# Fitting a helical minibinder to an ESAT-6-like protein

The surface we want to cover is a long, mostly hydrophobic strip on the helices of an ESAT-6-like protein from Streptomyces. It offers aromatic rings, methionines and a stretch of alanines, and our 92-residue binder lays two helices along it.

The target: MNAALGAFREADSTARAQLSAMQEQVSVLTSNWTGDAAARFGGAMHTWLEDFQTVVTALDRMVNTLEQNTGVYRSTHDSTEQAASNLASRMHAPLSL

The starting binder: MSKKKEEKEEEDEEEEEEEEEIIKELLELLAEVLDILIALYYQLKELVKEAEDILNKTDNPEDKRDFRIIIEMMKAGLRFLGRFIELINKIA

Co-folded model of the target and the binder:
Amino acid sequence: MNAALGAFREADSTARAQLSAMQEQVSVLTSNWTGDAAARFGGAMHTWLEDFQTVVTALDRMVNTLEQNTGVYRSTHDSTEQAASNLASRMHAPLSL
Amino acid sequence: MSKKKEEKEEEDEEEEEEEEEIIKELLELLAEVLDILIALYYQLKELVKEAEDILNKTDNPEDKRDFRIIIEMMKAGLRFLGRFIELINKIA
Repeated sequence: MNAALGAFREADSTARAQLSAMQEQVSVLTSNWTGDAAARFGGAMHTWLEDFQTVVTALDRMVNTLEQNTGVYRSTHDSTEQAASNLASRMHAPLSL
Repeated sequence: MSKKKEEKEEEDEEEEEEEEEIIKELLELLAEVLDILIALYYQLKELVKEAEDILNKTDNPEDKRDFRIIIEMMKAGLRFLGRFIELINKIA
């Protein structure tokens, strides 16, 4: 598995963990806290978390696009690595290989 | 023999077009994610300021603890978003 695909999957996993942890803590705050400032903060956090979920969905689309177009489960390792490498080369961004 | 060579050339052209489409889709997704990540980064920075203000004005010890916990998670989120924005910029 190439470094670019691994980096995207790691970022996706991290984003899901952060989303889940923050959602739980916002629920704790809204269960125990009353007051206008805390209610407004909880609402703002809820909106932020919805936008963060959009990021998670976009990351899932990126991974799915790679899997659908470059390889099946364990079948086209070289094709997936080549697609990610071609992207990095065209954008002048070095990959950490 | 000539027809076999033409078929190979057409096959190679189809592979190049497929790779180009994959790269195009990746670039579109990366641009979408980058724009969202930048917005989320600055929004979360503002939310940290709000949470710290609420923490400073709160007297209840359990409420202080709850806000400290969420502030630490939000700061970890800022570090994650910063690293991910950096990663995408290196790819882009």

Every structure and outcome here comes from computation, with no experiment behind it. Each candidate is built on the incumbent, the best design so far, and compared with it. Mutated residues always belong to the binder, and the partners they touch belong to the target.

## Candidate 1: T58D+F67W+F84M+K90A

On the binder's second helix, Phe67 rests on target Trp33 and Phe41, and Phe84 on Ala11 and Leu59. Lys90 grazes Ala93, while the loop residue Thr58 has no steady partner.

The set is predicted to be harmless, with no gain, so we keep the starting design. Trp67 adds Ala38, and Met84 trades Ala11 for Ala15. Both sites seem to accept other hydrophobic side chains.

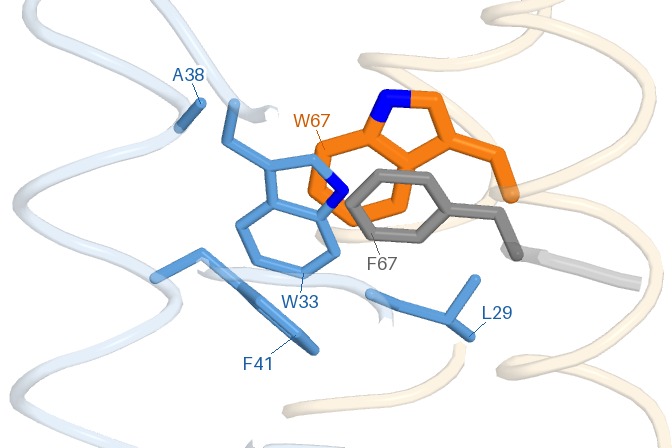
F67W beside target Trp33, Ala38 and Phe41, with the old side chain gray, the new one orange and target residues blue. Here and below, any dashes link polar atoms that lie close in one sampled model; the description keeps to bonds found in a majority of the models.

## Candidate 2: Q43Y+L44M+M74Y

On the first helix, Gln43 brushes target Trp48 and Leu44 lies against it. Met74, on the second, meets Phe41 and Met45.

This candidate is predicted to bind worse. Tyr43 gains contact with Trp48 and the other two keep their partners, but the binder shifts and its Leu40 loses Val55. The added bulk may disturb neighboring packing.

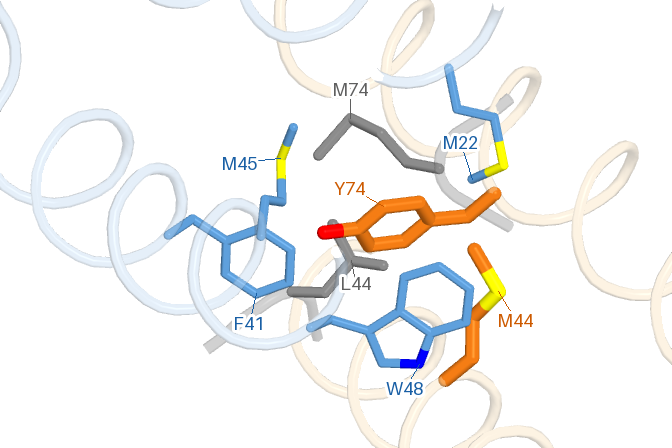
M74Y and L44M near target Phe41, Met45 and Trp48.

## Candidate 3: F80L+F84I

Both rings sit on the second helix. Phe80 covers target Ala11, Thr14 and Ala15, and Phe84 touches Ala11 and Leu59.

We get a predicted gain and a new incumbent. Leu80 now meets Thr14 and Gln18, and Ile84 meets Ala15. Smaller aliphatic side chains may settle more easily against this alanine-rich stretch, though we cannot separate their contributions.

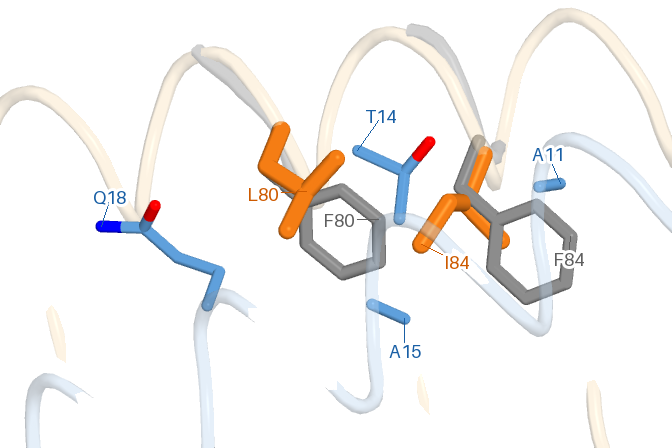
F80L and F84I with target Ala11, Thr14, Ala15 and Gln18.

## Candidate 4: L26V+L44Q+D66L+A76K

Leu26 spans target Met62, Thr65 and Leu66, and Leu44 spans Met45 and Trp48. On the second helix, Asp66 meets Leu29 and Ala76 skims Gln18.

The predicted loss is large. Val26 retains only target Leu66, and Gln44 only Trp48, while the binder's new Leu66 keeps Leu29. Shortening one leucine and making another polar probably thins the first helix's hydrophobic face.

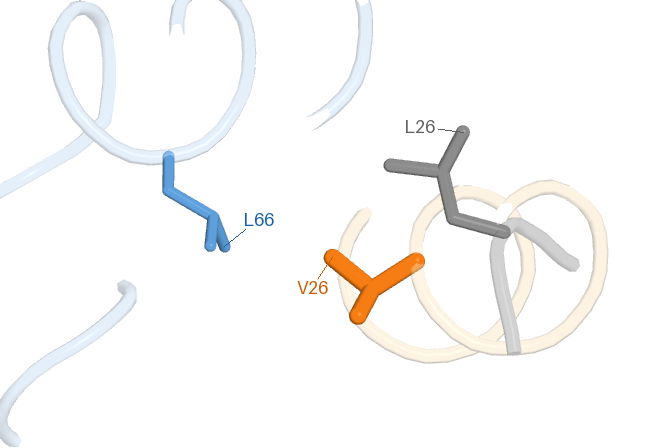
L26V beside target Leu66.

## Candidate 5: I36L+I54L+M74R

Along the first helix, Ile36 touches target Val55 and Met91, and Ile54 touches Ala37 and Phe41. Met74 lies against Phe41 and Met45.

These mutations are predicted to destabilize the complex greatly. All three positions lose most or all of their contact. Arginine's charge probably suits this greasy patch poorly, and the leucines' different branching may also matter.

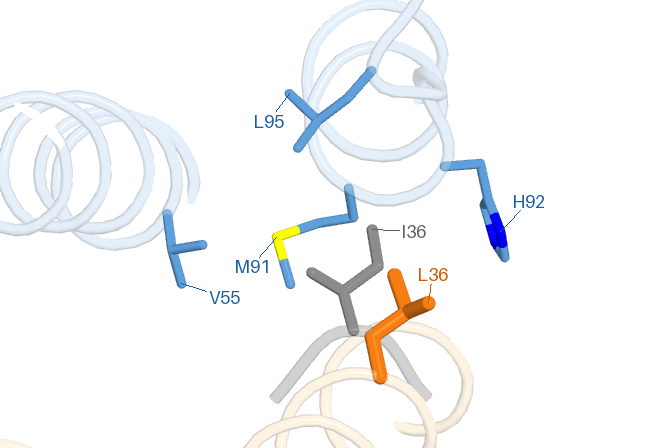
I36L near target Val55 and Met91.

## Candidate 6: E19Y+L29H+L40I+Q43W

Leu40 nestles among target Trp48, Asp51, Phe52 and Val55, with a backbone hydrogen bond to Trp48. Binder Leu29 meets Met62 and Ala84. Glu19 grazes Asn69, and Gln43 grazes Trp48 and Leu95.

Binding is predicted to weaken sharply. No reliable arrangement of the complex emerges, so contacts cannot tell us why.

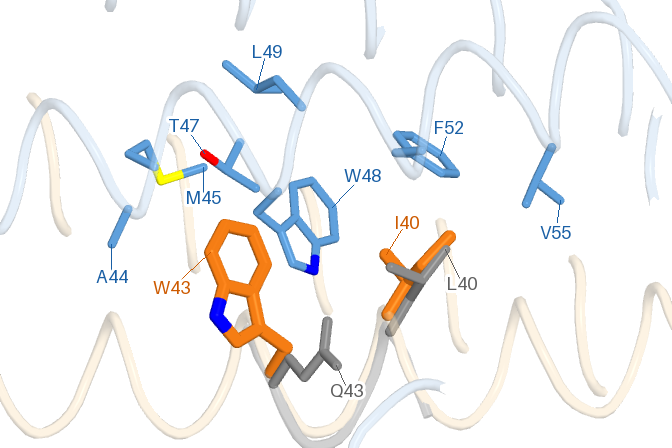
L40I and Q43W, overlaid on the earlier pose, near target Trp48, Phe52 and Val55.

## Candidate 7: E18Y+L30I+I36V

On the first helix, Glu18 skims target Arg74, Leu30 meets Phe8, and Ile36 meets Val55 and Met91.

Predicted binding is about the same, and the incumbent stays. Val36 keeps Val55, Ile30 only brushes Met62, and Tyr18 finds no steady partner. The lost contacts appear dispensable.

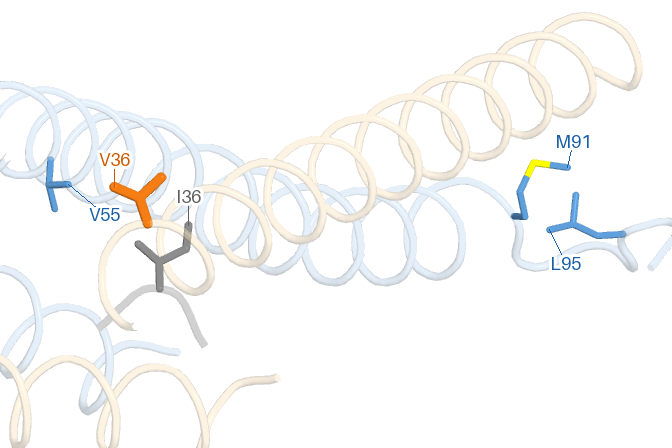
I36V near target Val55 and Met91.

## Candidate 8: L29M+L40E+F67M+A76F

We return to Leu40, in its pocket beside target Trp48. Binder Leu29 touches Met62 and Ala84, Phe67 covers Trp33, Ala38 and Phe41, and Ala76 skims Gln18.

The result is a large predicted loss. Glu40 adds a hydrogen bond to Trp48 but loses Phe52 and Val55, and it sits near Asp51. Charge repulsion and lost packing are plausible causes, although three other mutations come along.

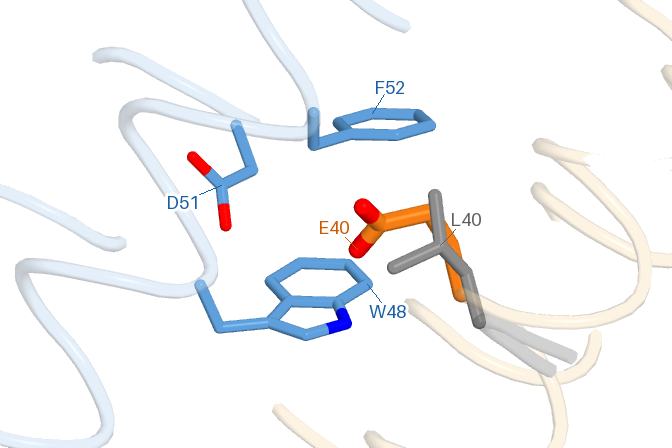
L40E with target Trp48, Asp51 and Phe52.

## Candidate 9: L37D+F67Q+M74S+L81N

Four hydrophobic residues turn polar. Leu37 touches target Val55, Phe67 and Met74 share Phe41, and Leu81 meets Trp48 and Phe52.

The set is predicted to weaken binding. Gln67 hydrogen-bonds to Arg40 and Asn81 to Trp48, but Asp37 and Ser74 hardly reach the target. The new bonds apparently cannot repay the lost hydrophobic contact.

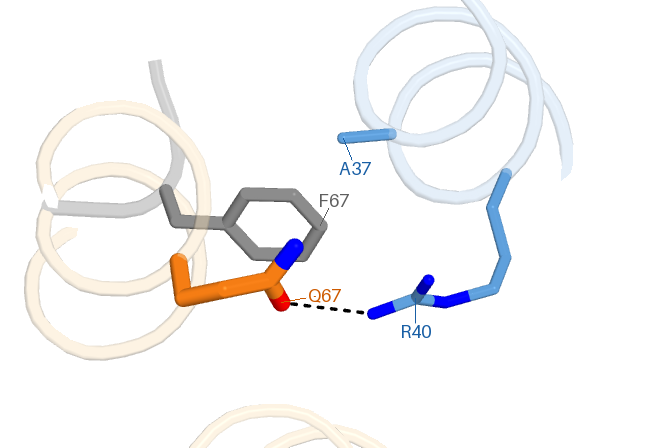
F67Q near target Ala37 and Arg40.

## Candidate 10: L40W+F67R

Leu40 sits between target Trp48 and Val55, while Phe67 lies against the rings of Trp33 and Phe41.

This pair is predicted to bind far worse, and the binder's placement becomes uncertain. Tryptophan might overfill the pocket, or arginine might suit its nonpolar neighbors poorly, but we have no contacts to check.

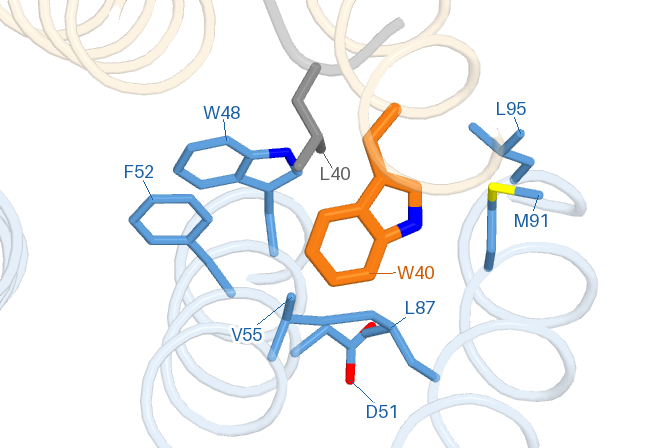
L40W with target Trp48, Asp51, Phe52 and Val55.

## Candidate 11: L44F+L47F

These leucines, a helical turn apart, share target Met45 and Trp48. Leu47 also reaches Phe41.

The change is predicted to be very harmful. Phe44 adds Met22 and Phe47 trades Phe41 for Ala44, but farther along, binder Leu40 loses Val55 and binder Leu29 loses Met62. The rings may compromise the fit along the helix.

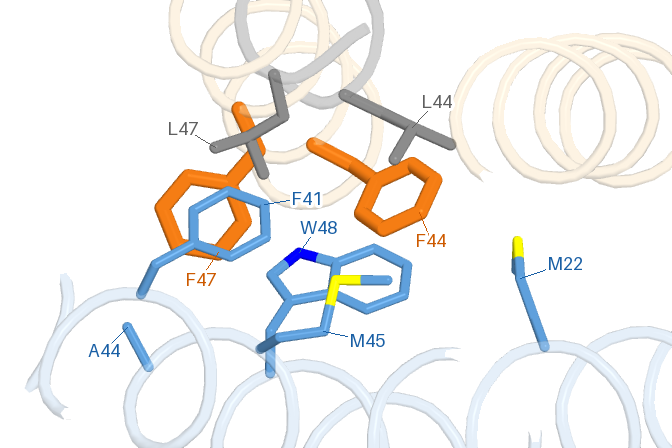
L44F and L47F near target Met22, Ala44, Met45 and Trp48.

## Candidate 12: V33S+L44A

Now two side chains shrink. Val33 lightly touches target Val55, Met62 and Leu87, and Leu44 rests on Met45 and Trp48.

The pair is predicted to destabilize the complex severely. Ala44 loses Met45, Ser33 makes only glancing contact, and the binder shifts. Reduced hydrophobic burial is a likely cause.

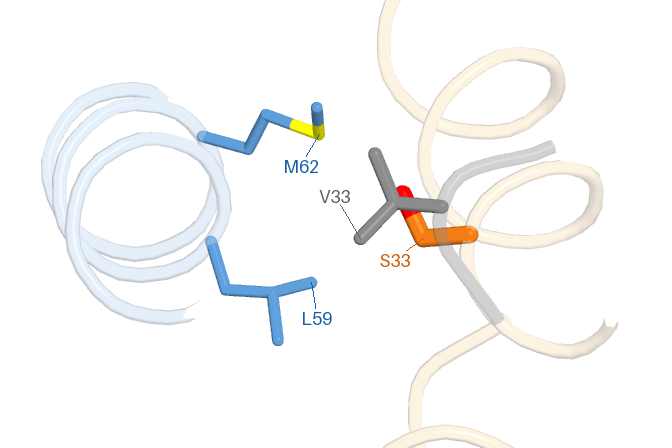
V33S near target Leu59 and Met62.

## Candidate 13: E19D+A51N+F67W

Glu19 grazes target Asn69. Ala51 on the first helix and Phe67 on the second both touch Phe41.

We see a large predicted loss, with no dependable pose. Trp67 is tolerated in candidate 1 and Glu19 makes little contact, so suspicion falls on the larger, polar Asn51, without proof.

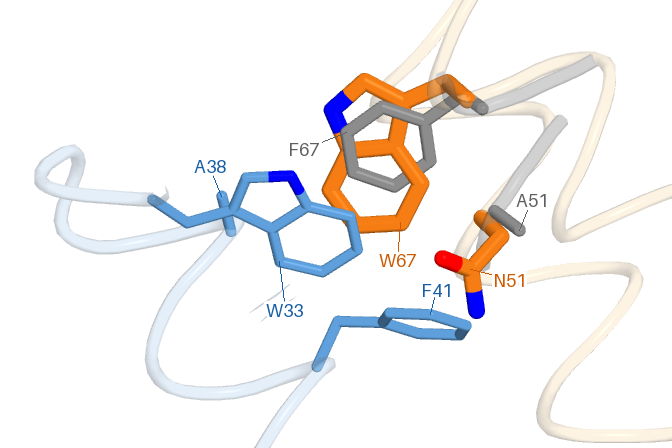
A51N and F67W, overlaid on the earlier pose, near target Trp33, Ala38 and Phe41.

## Candidate 14: A39I+L47F

On the first helix, Ala39 touches target Leu95, and Leu47 spans Phe41, Met45 and Trp48.

This candidate is predicted to bind much worse. Ile39 loses Leu95, yet Phe47 keeps its partners and adds Ala44. The contacts do not explain so large an effect, though candidate 11 also carries Phe47.

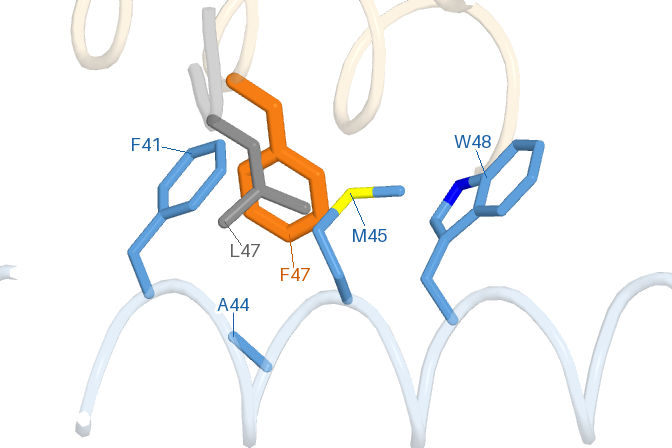
L47F with target Phe41, Ala44, Met45 and Trp48.

## Candidate 15: E19D+L47W+L80Q+L81F

Glu19 brushes target Asn69, and Leu47 lies across Phe41, Met45 and Trp48. Leu80 meets Thr14 and Gln18, and Leu81 meets Trp48 and Phe52.

The combination is predicted to be harmful. Trp47 adds Ala44 and Leu95, but Gln80 loses Thr14, and binder Leu40 loses Val55 as the pose moves. Local bulk may again cost packing elsewhere.

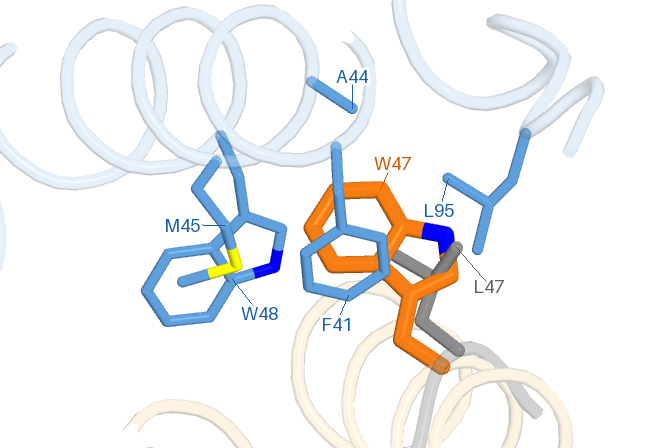
L47W with target Phe41, Met45, Trp48 and Leu95.

## Candidate 16: D66L+F67L+G77T

Along the second helix, Asp66 touches target Leu29, Phe67 covers Trp33, Ala38 and Phe41, and Gly77 scarcely reaches Gln18.

These mutations are predicted to stabilize the complex, and we carry them forward. Binder Leu66 covers Val28 and Leu29, Leu67 keeps Trp33, and Thr77 reaches Met22 and Trp48. Leucine plausibly suits that nonpolar patch better than aspartate, and threonine may fill space that glycine leaves empty. The credit belongs to the set.

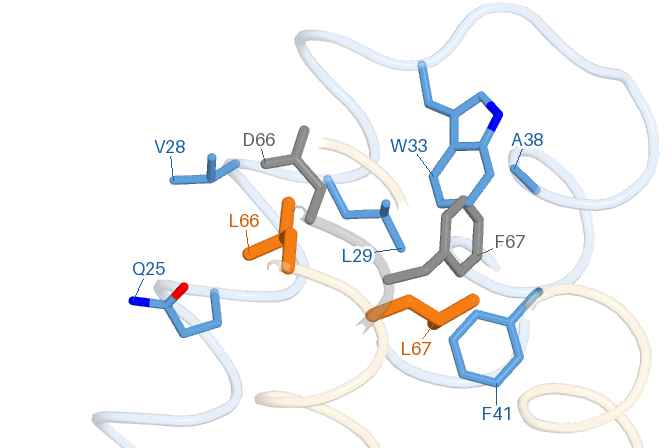
D66L and F67L near target Val28, Leu29 and Trp33.

## Candidate 17: E19R+I22F+D63V+M73T

In this incumbent, Glu19 skims target Thr70 and Gly71, and Ile22 has no steady partner. Asp63 meets Trp33. Met73 covers Ala21, Met22 and Gln25, with a backbone hydrogen bond to Gln18.

The set is predicted to strengthen binding and becomes the incumbent. Arg19 makes a backbone hydrogen bond to target Tyr73, and Phe22 lies against Thr65, Asn69 and Tyr73. Val63 keeps Trp33, while binder Thr73 keeps Met22 and hydrogen-bonds to Gln25. Together they may secure both ends of the interface.

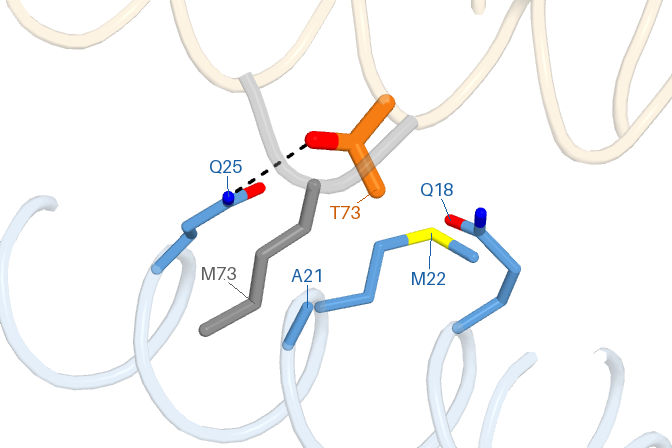
M73T with target Gln18, Ala21, Met22 and Gln25.

## What this target wants

The best design is candidate 17, which carries E19R+I22F+D63V+D66L+F67L+M73T+G77T+F80L+F84I. It is predicted to bind far better than the start, with a confidently modelled interface.

Its sequence: MSKKKEEKEEEDEEEEEEREEFIKELLELLAEVLDILIALYYQLKELVKEAEDILNKTDNPEVKRLLRIIIETMKATLRLLGRIIELINKIA

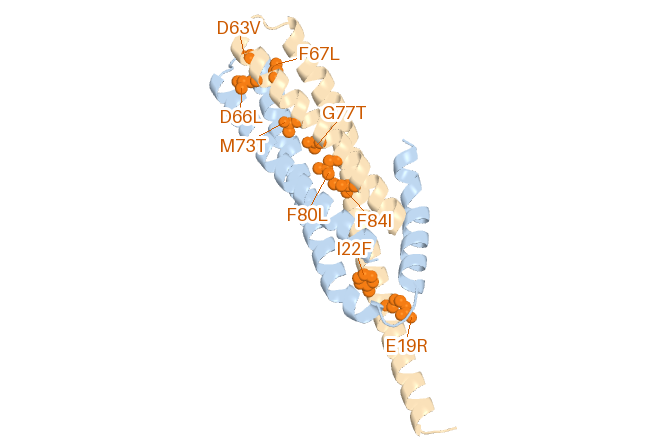
The final complex, with the target pale blue, the binder pale orange and mutated side chains as orange spheres.

Because the mutations come in groups, preferences at single positions are inferences. At the center, the predictions favor keeping binder Leu40, Leu44, Leu47, Ala51, Met74 and Leu81 against the target's hydrophobic patch of Phe41, Met45, Trp48, Phe52 and Val55.

Around it, they favor aliphatic side chains at binder positions 80 and 84, facing the alanine-rich stretch, and at 63, 66 and 67, near target Leu29 and Trp33. Threonines at 73 and 77 combine packing with hydrogen bonds to target Gln25 and Gln18, while Arg19 and Phe22 extend the interface to target Tyr73.

The predictions argue against aromatic rings at binder position 47, charge at 40 or 74, replacing Leu44, and trading central hydrophobic packing for hydrogen bonds.